Biochemist: The target is a DUF6883 domain-containing protein from Pseudomonadota, possibly just one domain of it, and the binder is a 117-residue nanobody.

The target sequence is: MLDPAHPKNQTKANWFDQALGFNQSNWQNLASQLYFDPATAVATKSTQYGQTYEQVIPIAGVNGKTINTTFVFLQDNTGTVRLVTGIPAKK

The starting design is: EVQLVESGGGLVQPGGSLTLSCAASGFTSSDNSMAWYRQAPGKKRELVAFILDFGGTRYMDSVKGRFTISRDNAKNSVYLQMNSLRAEDTAVYYCAAWDVRRQEESWGQGTLVTVSS

Predicted complex (target, then binder):
Amino acid sequence: MLDPAHPKNQTKANWFDQALGFNQSNWQNLASQLYFDPATAVATKSTQYGQTYEQVIPIAGVNGKTINTTFVFLQDNTGTVRLVTGIPAKK
Amino acid sequence: EVQLVESGGGLVQPGGSLTLSCAASGFTSSDNSMAWYRQAPGKKRELVAFILDFGGTRYMDSVKGRFTISRDNAKNSVYLQMNSLRAEDTAVYYCAAWDVRRQEESWGQGTLVTVSS
Repeated sequence: MLDPAHPKNQTKANWFDQALGFNQSNWQNLASQLYFDPATAVATKSTQYGQTYEQVIPIAGVNGKTINTTFVFLQDNTGTVRLVTGIPAKK
Repeated sequence: EVQLVESGGGLVQPGGSLTLSCAASGFTSSDNSMAWYRQAPGKKRELVAFILDFGGTRYMDSVKGRFTISRDNAKNSVYLQMNSLRAEDTAVYYCAAWDVRRQEESWGQGTLVTVSS
């Protein structure tokens, strides 16, 4: 019996596969959609490593679905922005 | 405390291959992105490749098709397979990790890759 205080979480990889159809054979499709857009990104925390941002991107899945998915970016102290992680949608 | 240790650097001829390894310890979860950066003398550090905990990867254009980043979660390790090496790939390569829960970035000490005939 699953304990509600310790829910089974799908791995992020499993979520991207089940929700949007992404797997290792087509990760390039997902990667091509992951661009930092300063007009829509929301600054979240200033850290000693730089500024973090969250950006909601409408990701088009290979299964024909589009799901607004949140991605975290870090702009480091040299100004370089990199993707840090994705946050699976709650639905 | 996350600690990252790179290895696998060395001298290689143009067209050769190297595999860099980054062994991580101290992660509190699998919610970490990991990346390889490089810095050549007199140049800004640049992002080479990254891999998300769910396996999503991205590469800088100049290494796409030649370099492959991969991750072994059982060993807490990330790798950079470098093929078709060129002189411009000469740099100190750094492993980096972002701990999502702590919102902290950790860096390894770097490993030197020299591509020279």

How does it sit on the target?

Structural biologist: It has no reliably predicted position. All structures and binding effects here are computed by a model, not measured. Each step is compared with the reference, the best design so far, and residues are numbered sequentially along each chain, not by an antibody scheme.

Biochemist: The first step puts alanine in place of Gly55, in CDR2. What happens?

Structural biologist: The glycine has no dependable contacts to go by. The replacement is expected to reduce affinity, and the binder's placement stays uncertain. The loop may need glycine's backbone freedom.

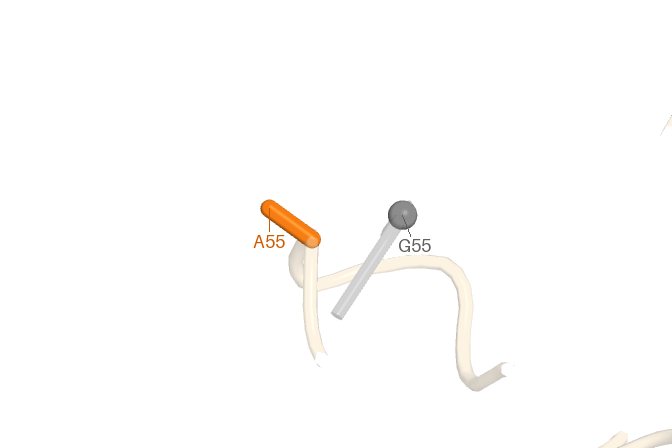
Alanine in place of Gly55, with the old binder laid onto the new pose; close-ups show the old side chain gray, the new one orange and target residues blue, though none is near enough here. The close-ups each come from a single predicted structure, whose polar contacts are dashed; the text goes by what most predictions agree on, which may be fewer bonds.

Biochemist: What about phenylalanine in place of Glu105, in CDR3?

Structural biologist: The glutamate's partners are unknown at this point. Predicted affinity stays about level. The ring lies against the target's Leu74 and Val84, but those hydrophobic contacts apparently bring no net gain, and it is not kept.

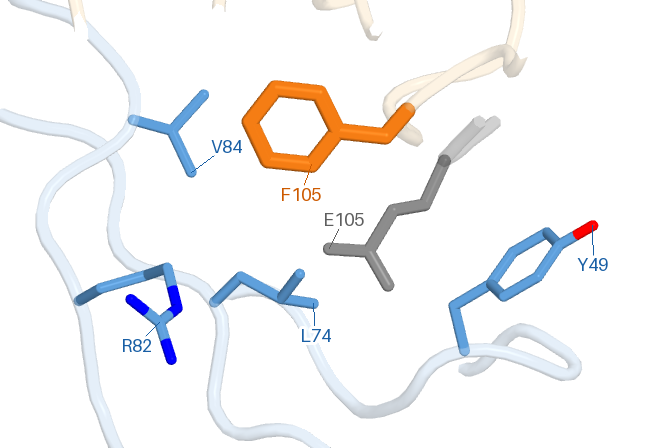
Phenylalanine in place of Glu105, with target residues Tyr49, Leu74, Arg82 and Val84.

Biochemist: And tyrosine in place of Ala97, also in CDR3?

Structural biologist: The alanine cannot be placed against the target either. No real change in affinity is expected. The tyrosine finds no consistent partner on the target, which may be why.

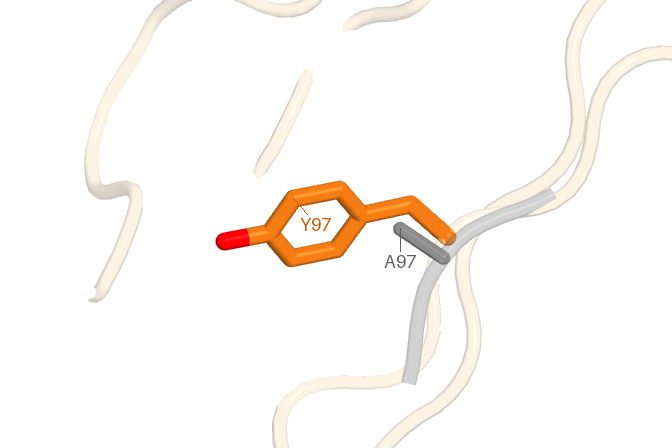
Tyrosine in place of Ala97, with no target residue close enough to show.

Biochemist: In CDR1, what does asparagine in place of Asp31 do?

Structural biologist: It removes a negative charge whose contacts are undefined, and is expected to reduce affinity. The binder still has no settled position, so the charge may be useful, but no contact here shows why.

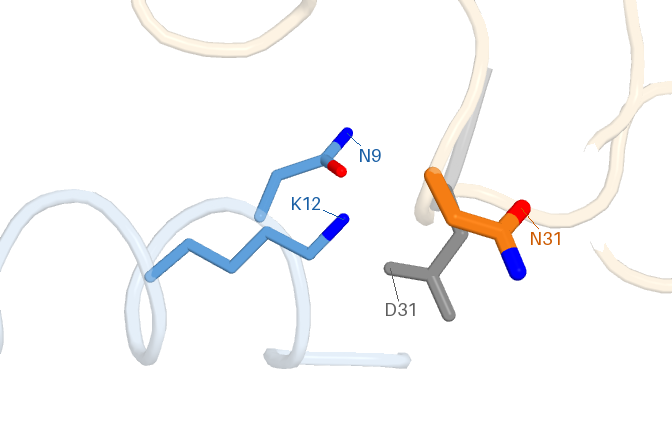
Asparagine in place of Asp31, with target residues Asn9 and Lys12.

Biochemist: How does serine in place of Leu52, in CDR2, fare?

Structural biologist: The reference is still the starting design, so the leucine's contacts are unresolved. Affinity is expected to fall. The variant's placement is just as uncertain, and lost hydrophobic surface is only a plausible cause.

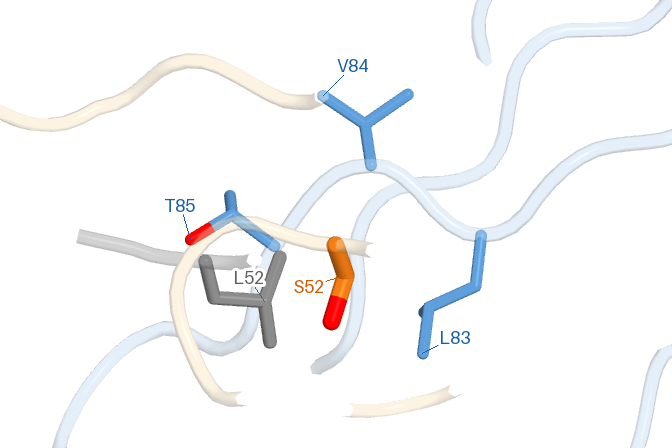
Serine in place of Leu52, with target residues Leu83, Val84 and Thr85.

Biochemist: And phenylalanine in place of Arg58, further along CDR2?

Structural biologist: The arginine likewise has no assignable partners. This replacement is expected to enhance affinity, and the variant becomes the reference. The binder now takes a defined position, with the ring against Ala31 in a target helix. The gain could come from that contact or from removing a long, positively charged side chain.

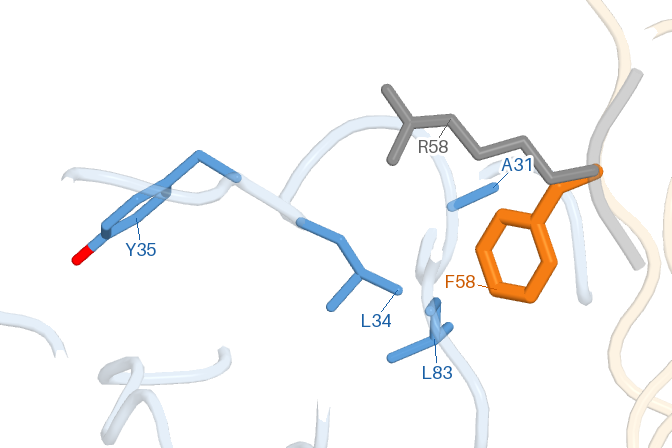
Phenylalanine in place of Arg58, with target residues Ala31, Leu34, Tyr35 and Leu83.

Biochemist: Next door, what comes of arginine in place of Tyr59?

Structural biologist: The tyrosine only grazes the target's Gln28. Expected affinity is essentially unchanged, so the reference stands. Arginine grazes the same residue, which suggests a peripheral position where the side chain matters little.

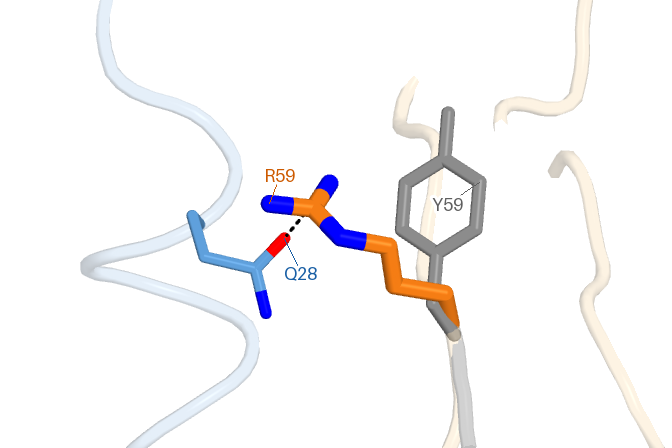
Arginine in place of Tyr59, with target residue Gln28.

Biochemist: What about glutamate in place of Gly56, in the same loop?

Structural biologist: The glycine makes marginal contact with the target's Trp27. Glutamate is expected to reduce affinity sharply, and the binder loses its defined position. A carboxylate may be costly to strip of water beside that large aromatic side chain.

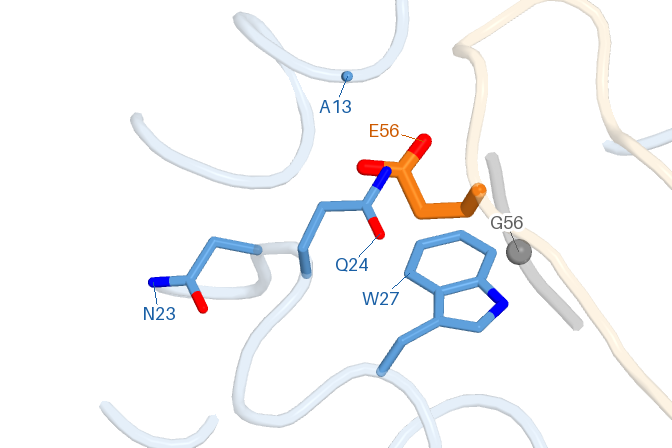
Glutamate in place of Gly56, with target residues Ala13, Asn23, Gln24 and Trp27.

Biochemist: And the opposite charge, lysine in place of Gly56?

Structural biologist: Starting from the same light contact with the target's Trp27, this too is expected to reduce affinity greatly. Again no reliable pose emerges. Since both signs fare badly, the site may reject charge in general, though these two replacements alone cannot separate charge from size.

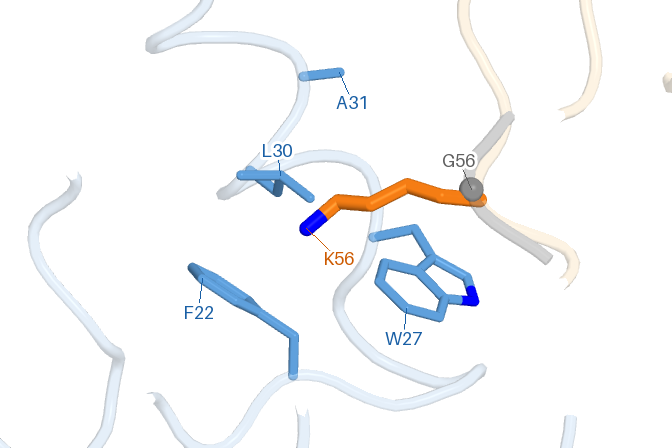
Lysine in place of Gly56, laid onto the earlier design's pose, with target residues Phe22, Trp27, Leu30 and Ala31.

Biochemist: Back in CDR1, what does tyrosine in place of Ser30 do?

Structural biologist: The serine just brushes the target's Asn9. The prediction is for much the same affinity, and serine stays. The tyrosine holds no stable contact with the target, so little seems to be lost or gained.

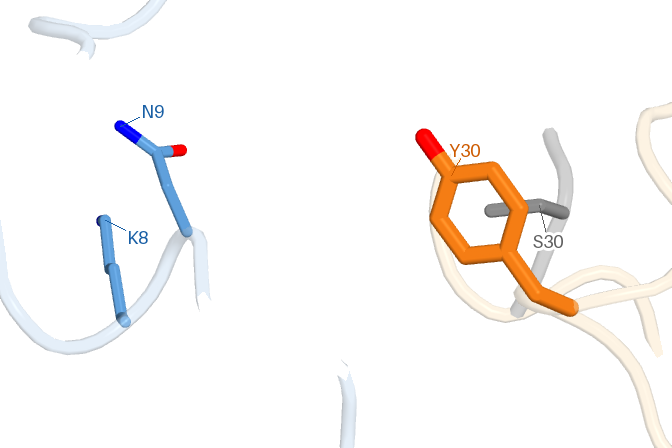
Tyrosine in place of Ser30, with target residues Lys8 and Asn9.

Biochemist: How about glutamine in place of Phe54, in CDR2?

Structural biologist: That ring nestles against the target's Lys12, Ala13, Phe16 and Trp27, all in helices. A large reduction in affinity is expected, and the binder can no longer be placed with confidence. A flexible, polar amide probably cannot stand in for a flat, hydrophobic ring among those aromatic neighbours.

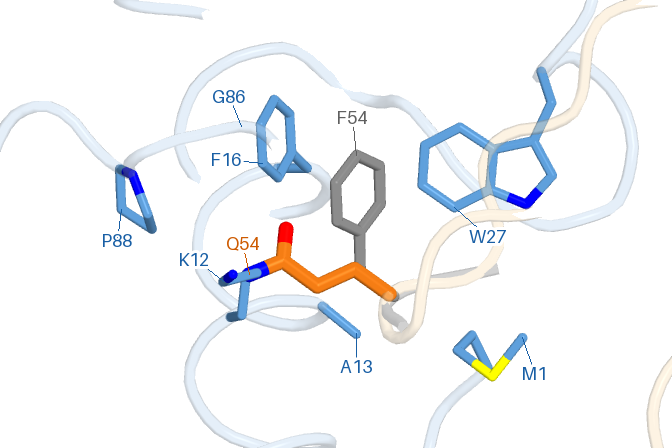
Glutamine in place of Phe54, laid onto the earlier design's pose, with target residues including Lys12, Ala13, Phe16 and Trp27.

Biochemist: And glutamate in place of Leu52?

Structural biologist: In this reference the leucine rests on Leu83 and Val84, in a target strand. The replacement is expected to reduce affinity, and the pose becomes uncertain. Together with the earlier serine, this suggests that the strand wants a nonpolar side chain over it.

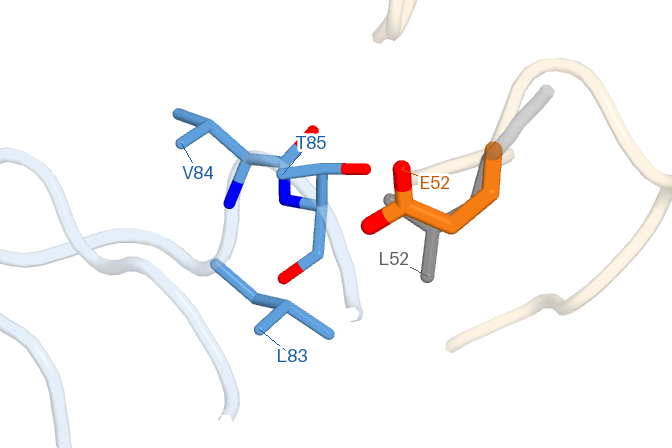
Glutamate in place of Leu52, laid onto the earlier design's pose, with target residues Leu83, Val84 and Thr85.

Biochemist: What about phenylalanine in place of Gly56?

Structural biologist: The glycine still only skims the target's Trp27. Phenylalanine is expected to enhance affinity greatly, and it joins Phe58 in the new reference. Its ring packs against the target's Trp27, Leu30, Ala31, Leu34 and Leu83, while the binder's Leu52 gains contact with target Thr85. It appears to fill a hydrophobic patch that glycine leaves vacant. There is evidently room, so charge is the likelier problem with glutamate and lysine.

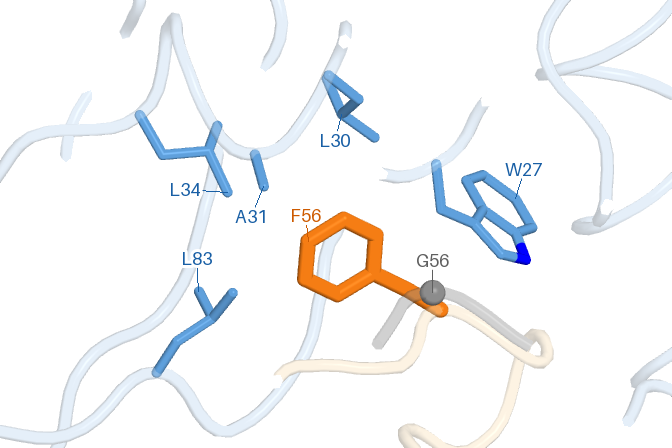
Phenylalanine in place of Gly56, with target residues Trp27, Leu30, Ala31, Leu34 and Leu83.

Biochemist: What happens with aspartate in place of Ser30?

Structural biologist: The serine now lies against the target's His6 and makes a backbone hydrogen bond to its Asn9. Lower affinity is expected, so the reference holds. Aspartate keeps only a glancing contact with Asn9. Tyrosine is tolerated in the earlier reference, where serine is hardly engaged, so the cost here may come from disturbing the closer fit or from adding a charge.

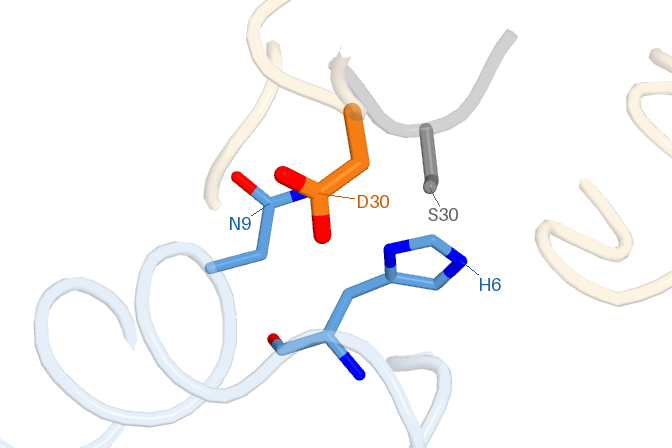
Aspartate in place of Ser30, with target residues His6 and Asn9.

Biochemist: And leucine in place of Ile51, in CDR2?

Structural biologist: The isoleucine has no persistent contact with the target. Its replacement is expected to reduce affinity substantially. Leucine has no such contact either, but the pose shifts. The binder's Leu52, Phe54 and Phe56 lose their packing with target Thr85, Trp27 and Ala31, respectively. In exchange, Phe54 meets target Ala13, and the binder's Arg102 makes a backbone hydrogen bond to target Lys45. Ile51 probably supports the loop from within, where even a change in branching can move the residues facing the target.

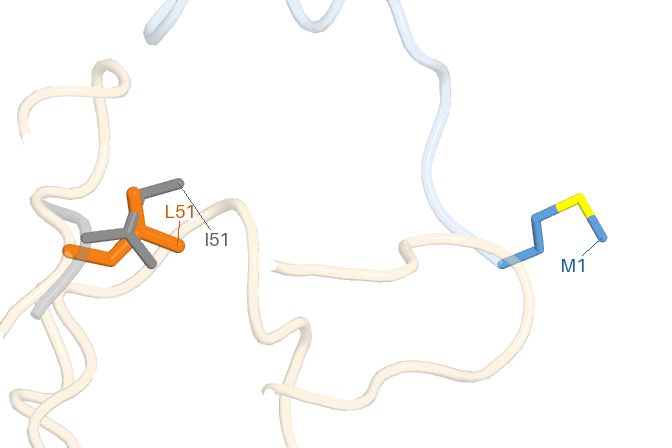
Leucine in place of Ile51, with target residue Met1.

Biochemist: In CDR3, how does alanine in place of Trp98 fare?

Structural biologist: The tryptophan covers the target's Tyr49, Thr52, Leu74 and Val84. Affinity is expected to drop steeply. Alanine scarcely reaches target Arg82, and the binder moves. Its Asp31 gains a salt bridge to target Lys12, and its Ser33 gains a hydrogen bond to target Arg82 and packing with Val84. However, its Asp53 and Gly55 lose hydrogen bonds to target Thr85 and Trp27, and its Asn73 leaves target Asp3. The broad indole looks like an anchor that a methyl group cannot replace.

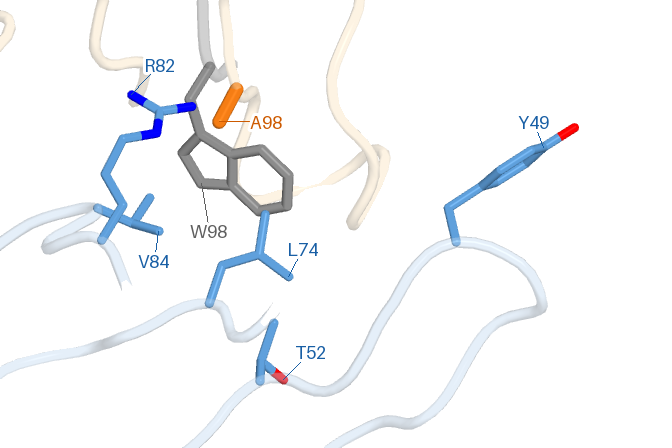
Alanine in place of Trp98, with target residues Tyr49, Thr52, Leu74, Arg82 and Val84.

Biochemist: What about aspartate in place of Phe58?

Structural biologist: In this reference the ring only brushes the target's Ala31. Aspartate is expected to enhance affinity and is carried forward. It lightly touches the target's Gln28 and Ala31, and the binder's Asn73 loses contact with target Asp3, so the contacts do not explain the gain. The progression from arginine to phenylalanine to aspartate could reflect a preference for more negative charge here, more than any need for a ring.

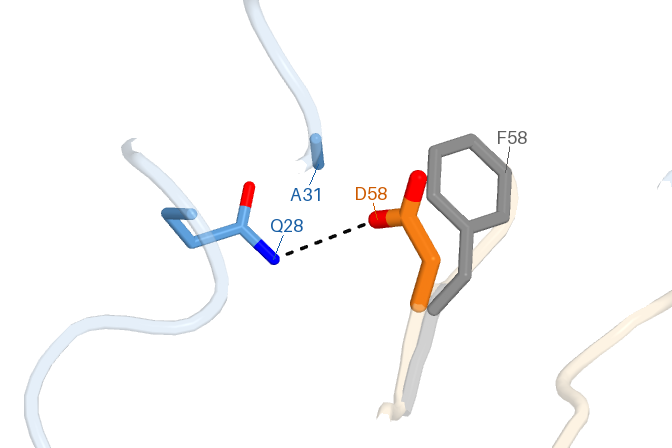
Aspartate in place of Phe58, with target residues Gln28 and Ala31.

Biochemist: And leucine in place of Phe56?

Structural biologist: The ring sits among the target's Trp27, Leu30, Ala31, Leu34 and Leu83. Leucine is expected to leave affinity about where it is, so phenylalanine stays. The smaller side chain keeps Trp27, Leu30 and Ala31, while the binder's Phe54 loses contact with target Gly86. Hydrophobic cover of those helical residues seems to be enough, without aromaticity.

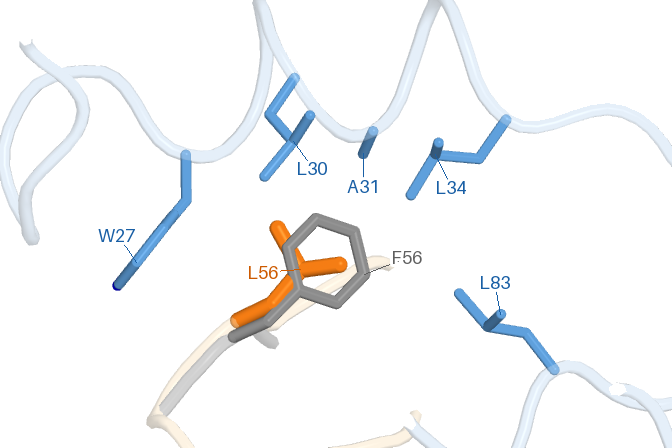
Leucine in place of Phe56, with target residues Trp27, Leu30, Ala31, Leu34 and Leu83.

Biochemist: What does arginine in place of Glu105 do?

Structural biologist: The glutamate lies against the target's Tyr49 and forms a salt bridge with its Arg82. Reversing the charge is expected to reduce affinity sharply. Arginine still meets Tyr49, but brings a positive charge close to Arg82. The binder also loses the hydrogen bonds from Ser30 to target Asn9 and from Ser33 to the backbone of target Val84, along with Tyr37's packing against target Arg82. Repulsion is the likely cause, which fits uncharged phenylalanine being tolerated here, albeit in the poorly placed starting design.

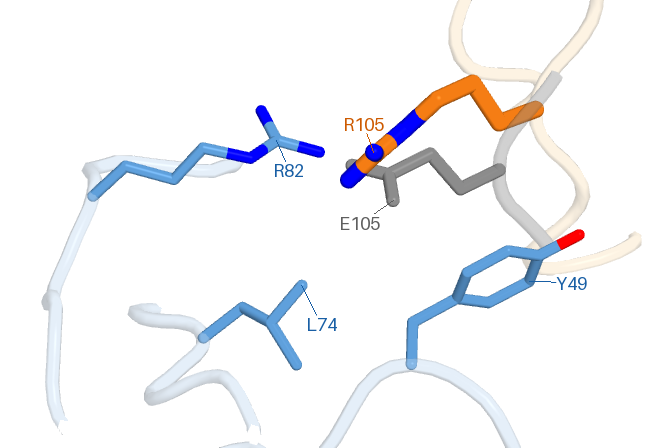
Arginine in place of Glu105, with target residues Tyr49, Leu74 and Arg82.

Biochemist: Which design comes out best overall?

Structural biologist: The one with phenylalanine in place of Gly56 and aspartate in place of Arg58. Together they are expected to enhance affinity greatly over the start, and the interface is confidently predicted.

Its sequence is: EVQLVESGGGLVQPGGSLTLSCAASGFTSSDNSMAWYRQAPGKKRELVAFILDFGFTDYMDSVKGRFTISRDNAKNSVYLQMNSLRAEDTAVYYCAAWDVRRQEESWGQGTLVTVSS

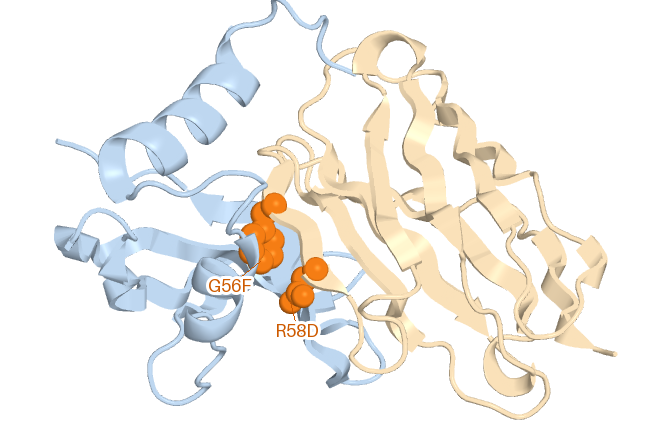
The whole final complex, with the target pale blue, the binder pale orange and the side chains that differ from the start as orange spheres.

Biochemist: So what does this target want from a binder?

Structural biologist: The predictions favor a hydrophobic CDR2 face spanning the target's helices and a strand. That means phenylalanine at binder position 54 against target Phe16 and Trp27, phenylalanine or leucine at 56 against target Trp27, Leu30 and Ala31, and leucine at 52 over target Leu83 to Thr85. In CDR3, they favor the bulk of Trp98 against target Tyr49, Thr52, Leu74 and Val84.

Around that core, the modelled charges are complementary: the binder's Asp31, Asp53 and Glu105 pair with the target's Lys8, Lys12 and Arg82, respectively, although no step tests Asp53. Aspartate is also the best of the residues seen at binder position 58.

On the binder, the predictions argue against charge at 56, polar replacements at 52 and 54, arginine at 58 or 105, aspartate at 30 and asparagine at 31. They also favor keeping Ile51 and Gly55, which probably shape the loop that presents the hydrophobic side chains.